# Substitutions in a nanobody against the phosphocarrier protein HPr

The nanobody covers a largely acidic surface of bacterial HPr, made up of several strands, their adjoining loops and one side of a helix. All structures and changes in binding described here are computational predictions that no experiment has checked.

Target: MSHKQSELSKDVFIINELGLHARSAAKIAEIAVKARDQVWITKNNDETVDAKSIIDMLTLGCSKGTKITIEIESDSDIKIFNKIVHLVENGFGE

Starting nanobody: EVQLVESGGGVVQPGGSLRLSCAASGFTIGDHIAYWYRQAAGIERELIASIRSSGTTDYVDSVKGRFTISRDNSENTMYLQMNSLRAEDTGLYYCAKPVKIGYNPYYGSPRYKNVWGQGTLVTVSS

This is the structural model for those sequences.
């Protein structure tokens, strides 16, 4: 699914049928709000929003097959980063 | 008008060094994260390095230890120092920077859209 990773950033593909919608965005936000610093979601290397904001993630319009980049500001949030990556890679359990 | 302009690309032998520049106009390069990407023939554009407003850098494994991203805020310019160049580093190098496009007025969260440069070509050949 994803094929690029650095220490603080990873590209992942949306694989669940409903994409990044209210339930899946809420699952990301629940994890992201525990981060000490910023967590960002970028759609197709273009538009970036705050992963702590359910509303902003919904407005991205990330359907199945969309590439998103998950990114953290600080290495103090690596555990949070890895949890979000895993959640997306597993299709939000959907 | 917002713009990124890359320069410094060229032909270099394996093991050589090259320094790329990314000059920003119409916005401040250092107020948010900024990136270097590269694109080899037949491959999608790939992120290779980033620098955060704090100065914190990040690299993909293939360039770590050989490339250094840096920034000069007084010149509004970002750099990529490339050392120990290899044939597989050949490609078109782009800089990119998210630029704020607005807020949701009820929630106050900023939204960003990437500005891209035109690319500068790096060829590593003997």
């Amino acid at each position: 699914m994803s094929h690029k990773q650095s220490e603080l950033s990873k590209d992942v593909f949306i694989i669940n049928e409903l994409g990044l919608h209210a339930r899946s965005a809420a699952k990301i936000a629940e994890i992201a709000v525990k981060a000490r610093d910023q967590v960002w979601i970028t759609k197709n290397n273009d538009e970036t929003v705050d992963a702590k904001s359910i509303i902003d993630m919904l407005t991205l319009g990330c359907s199945k097959g969309t590439k998103i980049t998950i990114e953290i500001e600080s290495d103090s949030d690596i555990k949070i980063f890895n949890k979000i990556v895993h959640l997306v890679e597993n299709g939000f359990g959907e | 008008e917002v713009q990124l302009v890359e320069s410094g690309g060229g032909v270099v032998q394996p093991g050589g060094s090259l320094r790329l520049s990314c000059a920003a106009s119409g916005f401040t390069i250092g107020d948010h994260i900024a990136y270097w990407y590269r694109q080899a023939a037949g491959i999608e554009r790939e992120l290779i390095a980033s620098i955060r407003s704090s100065g914190t850098t990040d690299y993909v494994d293939s360039v770590k230890g050989r490339f250094t991203i840096s920034r000069d805020n007084s010149e509004n310019t970002m750099y990529l120092q490339m050392n120990s160049l290899r044939a597989e580093d050949t490609g078109l190098y782009y800089c990119a920077k998210p630029v704020k496009i607005g807020y949701n007025p009820y929630y106050g969260s900023p939204r960003y859209k990437n500005v891209w440069g035109q690319g500068t070509l790096v060829t590593v050949s003997s």

Numbering runs sequentially along each chain, without an antibody scheme. Residues belong to the nanobody unless assigned to HPr or the target.

At the start, CDR1 meets HPr Trp40 and Glu71, while CDR2 reaches target residues 6–8 and 71–73. CDR3 runs along target residues 45–49 and extends to HPr Ile55, Asp56 and Thr59 on the helix. Each mutant is made from and compared with the incumbent, the best design so far. Its substitutions are kept only if it becomes the new incumbent.

## Isoleucine in place of Thr57, histidine in place of Arg111

Thr57 in CDR2 has no stable contact. Arg111 in CDR3 forms salt bridges with HPr Glu47 and Asp56, rests against target Val49, and hydrogen-bonds to HPr's Thr59 and Asp56 backbone. The mutant ranks lower.

His111 hydrogen-bonds to both acids and still meets target Val49, but the salt bridges are gone. Losing positive charge may contribute, although the two substitutions are not separated here.

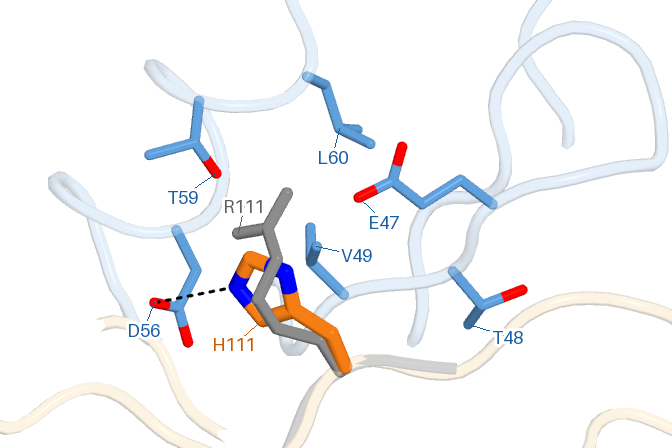
Histidine (orange) in place of Arg111 (gray), with target residues including Glu47, Val49 and Asp56 in blue. Each close-up shows one of several predicted models, with close polar atoms joined by dashes; a bond that most other predictions lack is treated as absent in the text.

## Valine in place of Ser109

Ser109 in CDR3 only grazes HPr Asp50, Ser53 and Asp56. Valine here is computed to be unfavorable.

It lies against target Asp56, probably crowding a carboxylate with a nonpolar group that offers no hydrogen bond.

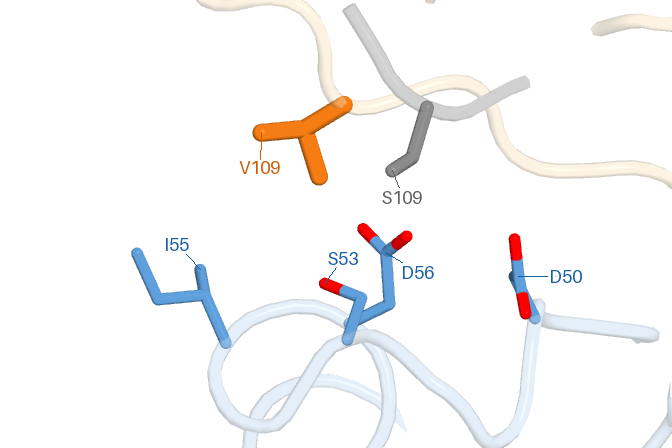
Valine in place of Ser109, with HPr Asp50, Ser53 and Asp56.

## Tyrosine in place of His32, isoleucine in place of Thr57, histidine in place of Arg111

His32 in CDR1 rests on HPr Trp40, Thr57 lacks a regular partner, and Arg111 pairs with target Glu47 and Asp56. This combination underperforms severely in silico.

No reliable bound arrangement emerges. Only Tyr32 distinguishes it from the first mutant, suggesting that the larger ring fits poorly beside HPr Trp40 in this background.

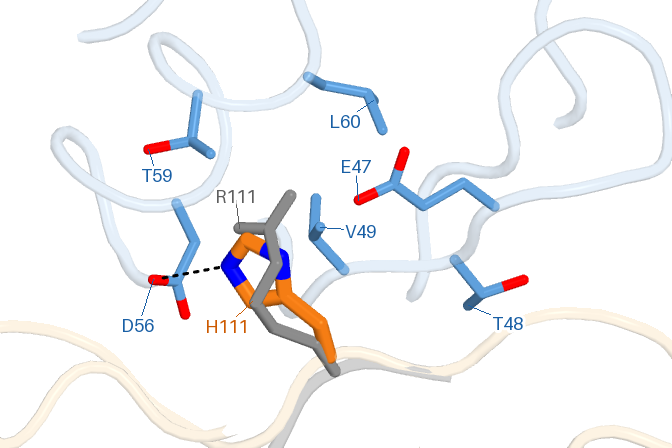
Histidine in place of Arg111, with HPr Glu47, Asp56 and Thr59.

## Tryptophan in place of Tyr59, aspartate in place of Lys113

Tyr59 in CDR2 brushes HPr Ser6 and Glu7, and Lys113 in CDR3 forms a salt bridge with target Asp46. The pair ranks far lower.

The nanobody cannot be placed with confidence. Repulsion between Asp113 and HPr Asp46 is plausible, though the bulky tryptophan may also matter.

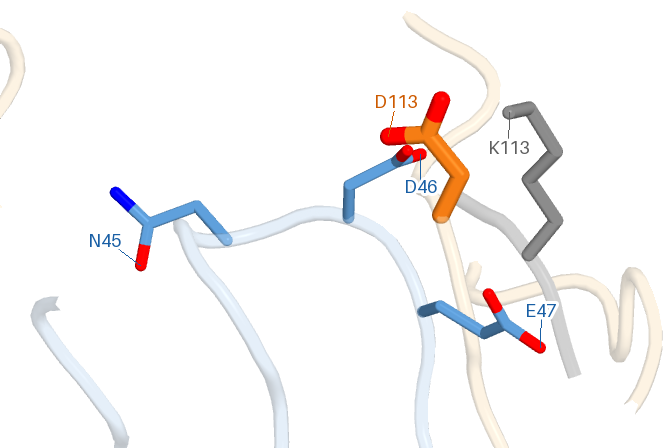
Aspartate in place of Lys113, overlaid on the incumbent's pose beside HPr Asn45, Asp46 and Glu47.

## Threonine in place of Tyr107, aspartate in place of Asn114

In CDR3, Tyr107 leans on HPr Ile55, while Asn114 hydrogen-bonds to the target backbone at Asn45 and Asp46. Together these substitutions are computed to be strongly unfavorable.

The modelled complex is too uncertain to assign contacts. Asp114 would add negative charge near HPr Asp46, a possible but unisolated cause.

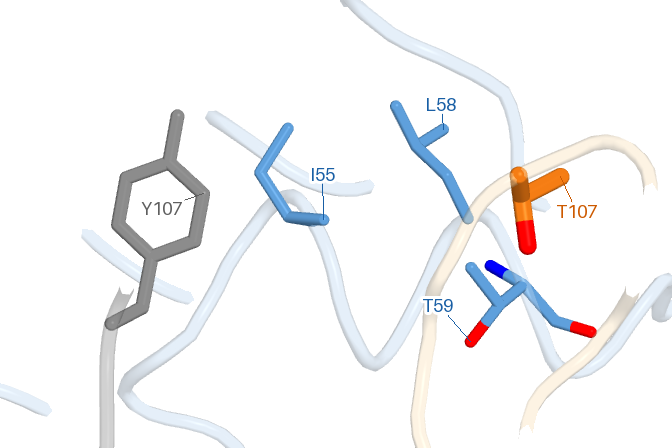
Threonine in place of Tyr107, overlaid on the incumbent's pose beside HPr Ile55, Leu58 and Thr59.

## Valine in place of Lys100, threonine in place of Tyr107

Lys100 in CDR3 makes no lasting contact, whereas Tyr107 touches HPr Ile55. This mutant outperforms the incumbent in silico and replaces it.

Thr107 only skims target Ser53 and Asp56, but Asn104 gains a hydrogen bond to HPr Asp56 and Tyr112 settles against target Thr48. Arg111 leaves HPr Val49. The loop may seat better overall, with neither substitution credited alone. Threonine's acceptance here also casts suspicion on Asp114 in the preceding mutant.

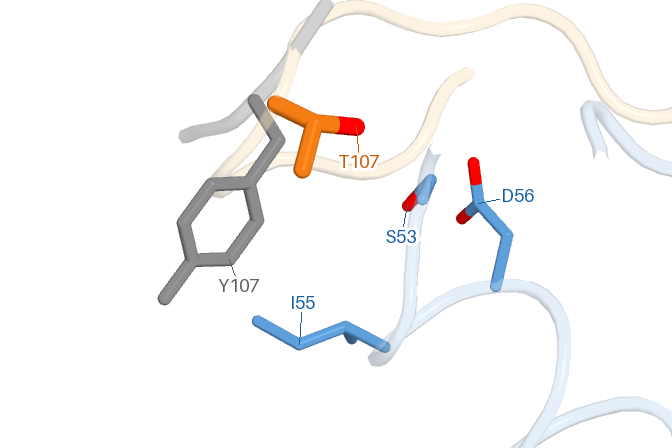
Threonine in place of Tyr107, with HPr Ser53, Ile55 and Asp56.

## Histidine in place of Arg111

In this incumbent, Arg111 holds just a salt bridge to HPr Glu47. The ranking is essentially unchanged, so arginine stays.

His111 lies against target Val49, Asp56 and Thr59 and hydrogen-bonds to the aspartate. These contacts appear to offset the lost charge pair.

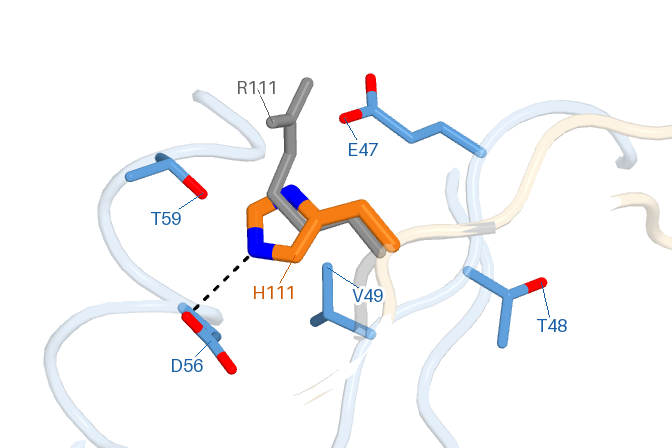
Histidine in place of Arg111, with HPr Glu47, Val49, Asp56 and Thr59.

## Asparagine in place of Asp58

Asp58 in CDR2 hydrogen-bonds to HPr Ser6 and the target backbone at Glu7 and Leu8. Asparagine ranks far lower.

It keeps its contacts with HPr Leu8 but loses the other bonds, and Glu44 loses a salt bridge to target Lys67. The site probably needs both carboxylate oxygens as acceptors, and an amide exchanges one for a donor.

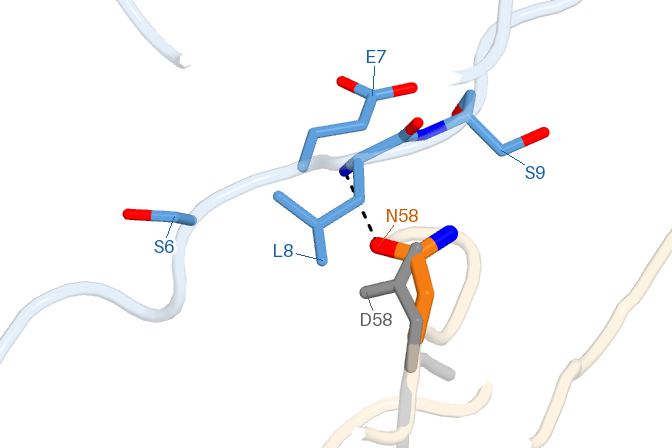
Asparagine in place of Asp58, with HPr Ser6, Glu7 and Leu8.

## Isoleucine in place of Thr57, leucine in place of Pro98, tryptophan in place of Gly102

Neither Thr57 nor the CDR3 residues Pro98 and Gly102 touch HPr consistently. The set is computed to be favorable, and all three pass into the new incumbent.

Leu98 reaches target Thr48, while Ile57 and Trp102 find no steady partner. Ser109 and Arg111 gain hydrogen bonds to HPr Asp56 and Thr59, respectively, although some contacts with target Trp40 and Asn45 lapse. Added packing or a reshaped CDR3 could explain the gain, but individual contributions are unresolved.

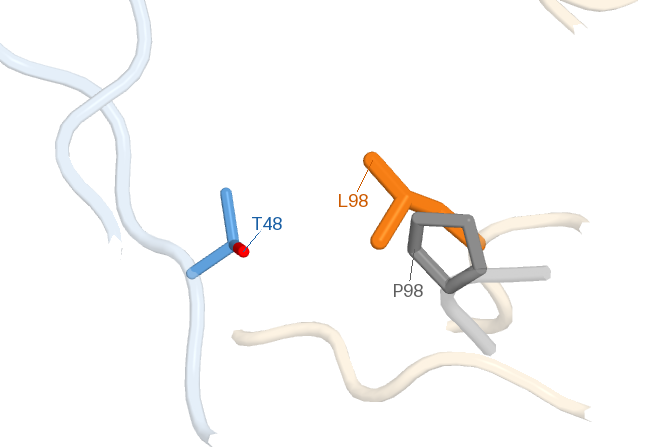
Leucine in place of Pro98, with HPr Thr48.

## Asparagine in place of Tyr59, lysine in place of Tyr112

Tyr59 scarcely reaches HPr Ser6. Tyr112 in CDR3 rests on target Thr48, and their backbones share a hydrogen bond. In silico, the mutant underperforms by a wide margin.

Lys112 keeps the backbone bond but lies against HPr Trp40, and Asn59 has no stable contact. Leu98 also leaves target Thr48, so poorer packing around that threonine may be part of the cost.

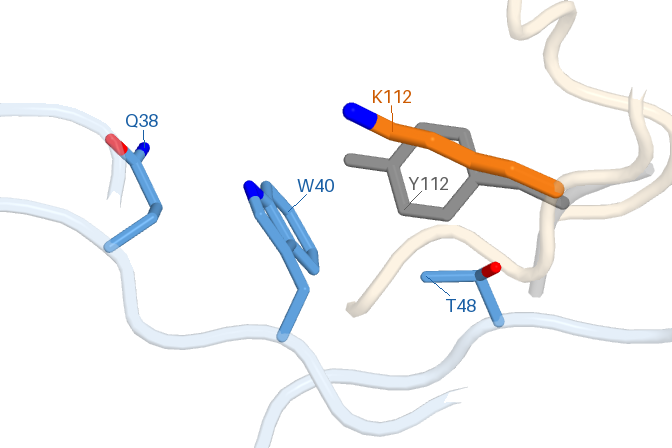
Lysine in place of Tyr112, with HPr Gln38, Trp40 and Thr48.

## Asparagine in place of Ile33, serine in place of Tyr112

Ile33 in CDR1 sits against HPr Trp40, and Tyr112 against target Thr48. A much lower ranking results.

Asn33 hydrogen-bonds to HPr Glu73 instead, and Ser112 retains only the backbone bond. Small polar groups apparently cannot replace the lost packing, though either substitution could dominate.

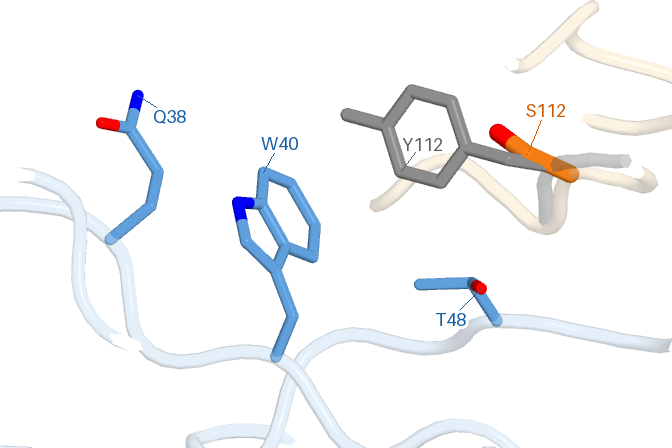
Serine in place of Tyr112, with HPr Gln38, Trp40 and Thr48.

## Serine in place of Gly30, asparagine in place of Asp58

Gly30 in CDR1 has no regular partner, while Asp58 bonds to HPr Ser6, Glu7 and Leu8. The mutant underperforms in silico.

Ser30 adds no lasting contact, and Asn58 again holds only target Leu8. This agrees with a need for the carboxylate, even with HPr Glu7's like charge nearby.

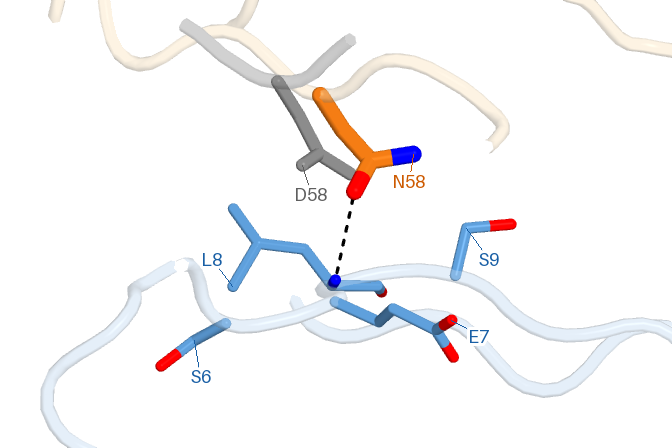
Asparagine in place of Asp58, with HPr Ser6 through Ser9.

## Threonine in place of Leu98, arginine in place of Ile101, asparagine in place of Ser109

Within CDR3, Leu98 meets HPr Thr48, Ile101 grazes target Glu47, and Ser109 hydrogen-bonds to HPr Asp56. The computed effect is highly unfavorable.

No dependable pose is obtained, so contacts cannot show which substitution is responsible.

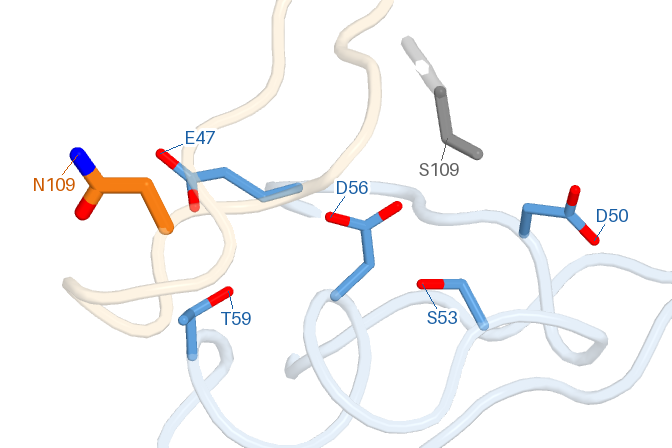
Asparagine in place of Ser109, overlaid on the incumbent's pose beside HPr Asp50, Ser53 and Asp56.

## Tryptophan in place of Ile33, phenylalanine in place of Tyr35, asparagine in place of Thr107

Ile33 touches HPr Trp40, Tyr35 in CDR1 hydrogen-bonds to target Glu71, and Thr107 brushes the target helix. The mutant ranks far below the incumbent.

Trp33 spans HPr Trp40 and Glu71, and Asn107 remains peripheral. Phe35 lacks the hydroxyl that bonded to target Glu71, and Arg52 loses its salt bridge to the same acid. Covering that carboxylate while removing its polar partners is a likely penalty.

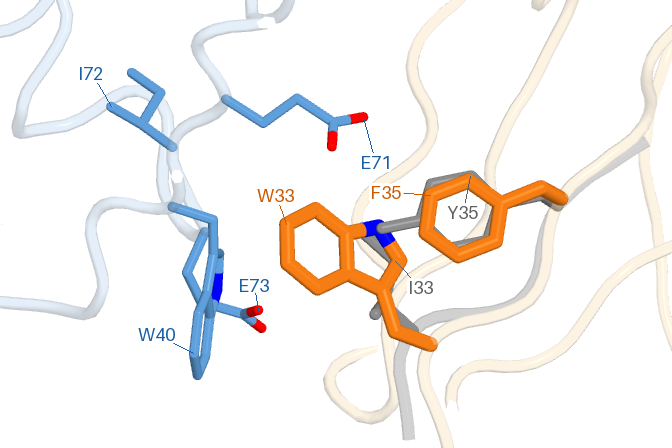
Tryptophan in place of Ile33 and phenylalanine in place of Tyr35, with HPr Trp40 and Glu71.

## Histidine in place of Arg111

Arg111 now pairs with HPr Glu47, touches target Val49 and hydrogen-bonds to HPr Thr59. The histidine mutant ranks higher and becomes the incumbent.

His111 hydrogen-bonds to target Glu47 and Asp56 and fits against both, as well as HPr Val49 and Thr59. Thr107 also closes onto target Ile55 and Asp56. Since histidine brought no gain in earlier backgrounds, its compact ring probably benefits from a loop arrangement set by one or more of Ile57, Leu98 and Trp102.

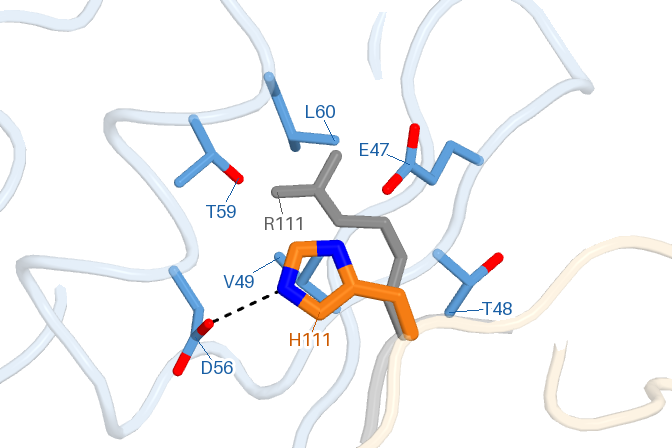
Histidine in place of Arg111, with HPr Glu47, Val49, Asp56 and Thr59.

## Tryptophan in place of Tyr35, leucine in place of both Asn104 and Thr107

Tyr35 hydrogen-bonds to HPr Glu71, as Asn104 and Thr107 in CDR3 do to target Asp56. This set is computed to be very unfavorable.

The nanobody shifts on the target. Trp35 still bonds to HPr Glu71 and reaches target Thr48, but neither leucine holds a contact. Depriving HPr Asp56 of polar partners may explain the result, as may the bulk of Trp35.

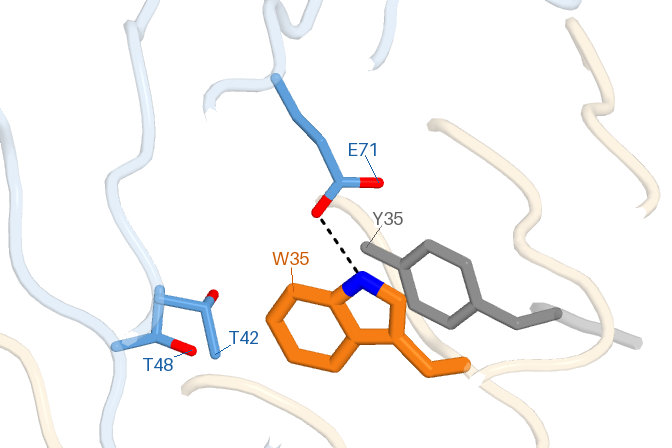
Tryptophan in place of Tyr35, with HPr Thr42, Thr48 and Glu71.

## Aspartate in place of Tyr112

Tyr112 engages HPr Thr48 through packing and a backbone hydrogen bond. Aspartate greatly underperforms tyrosine in silico.

The complex has no trustworthy predicted geometry. Losing the ring is the likely problem, consistent with the lysine and serine mutants, and negative charge beside an acidic surface may compound it.

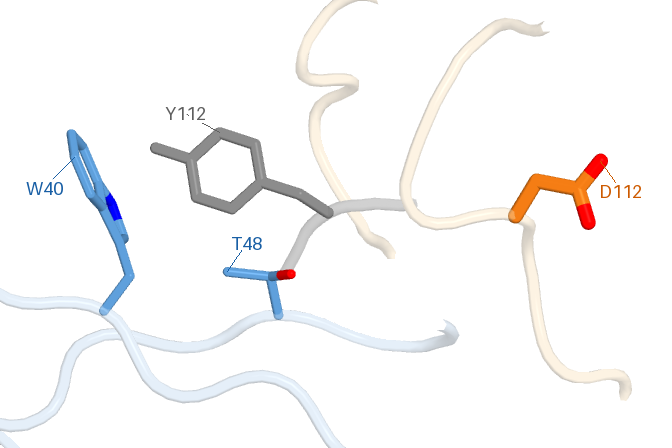
Aspartate in place of Tyr112, overlaid on the incumbent's pose beside HPr Trp40 and Thr48.

## The design with Ile57, Leu98, Val100, Trp102, Thr107 and His111

The best design carries these six substitutions, ranks far higher than the start and has a confidently predicted interface.

Final nanobody: EVQLVESGGGVVQPGGSLRLSCAASGFTIGDHIAYWYRQAAGIERELIASIRSSGTIDYVDSVKGRFTISRDNSENTMYLQMNSLRAEDTGLYYCAKLVVIWYNPYTGSPHYKNVWGQGTLVTVSS

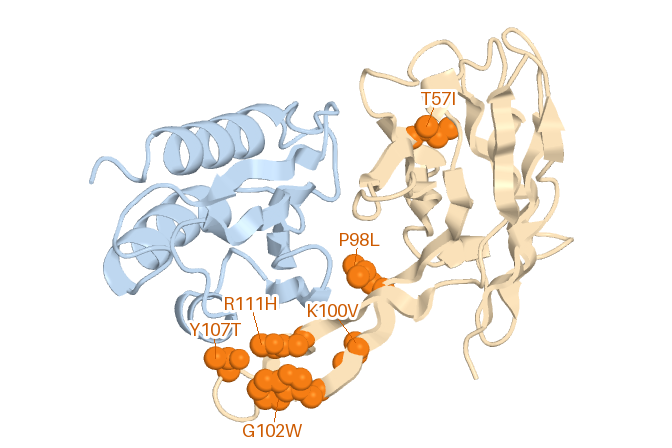
The final complex, with HPr pale blue, the nanobody pale orange and the substituted side chains as orange spheres.

The predictions favor a binder that supplies well-placed polar partners to HPr's acids. Tyr35 and Arg52 serve target Glu71, and Lys113 pairs with target Asp46. Asn104, Thr107, Ser109 and His111 surround HPr Asp56 with compact hydrogen-bonding groups, although histidine surpasses arginine only in the latest background. At position 58, aspartate is preferred for holding HPr Ser6 and the adjacent backbone.

The favored packing comes from Ile33 on HPr Trp40, and from Leu98 and an aromatic Tyr112 on target Thr48. Ile57, Val100 and Trp102 accompany gains without steady contacts, so their roles remain uncertain.

The clearest things to avoid are asparagine at 58, valine at 109 and aspartate at 112. Combined mutants also argue, less directly, against tyrosine at 32, acids at 113 or 114, and removing hydrogen-bond donors from around HPr Asp56 or Glu71.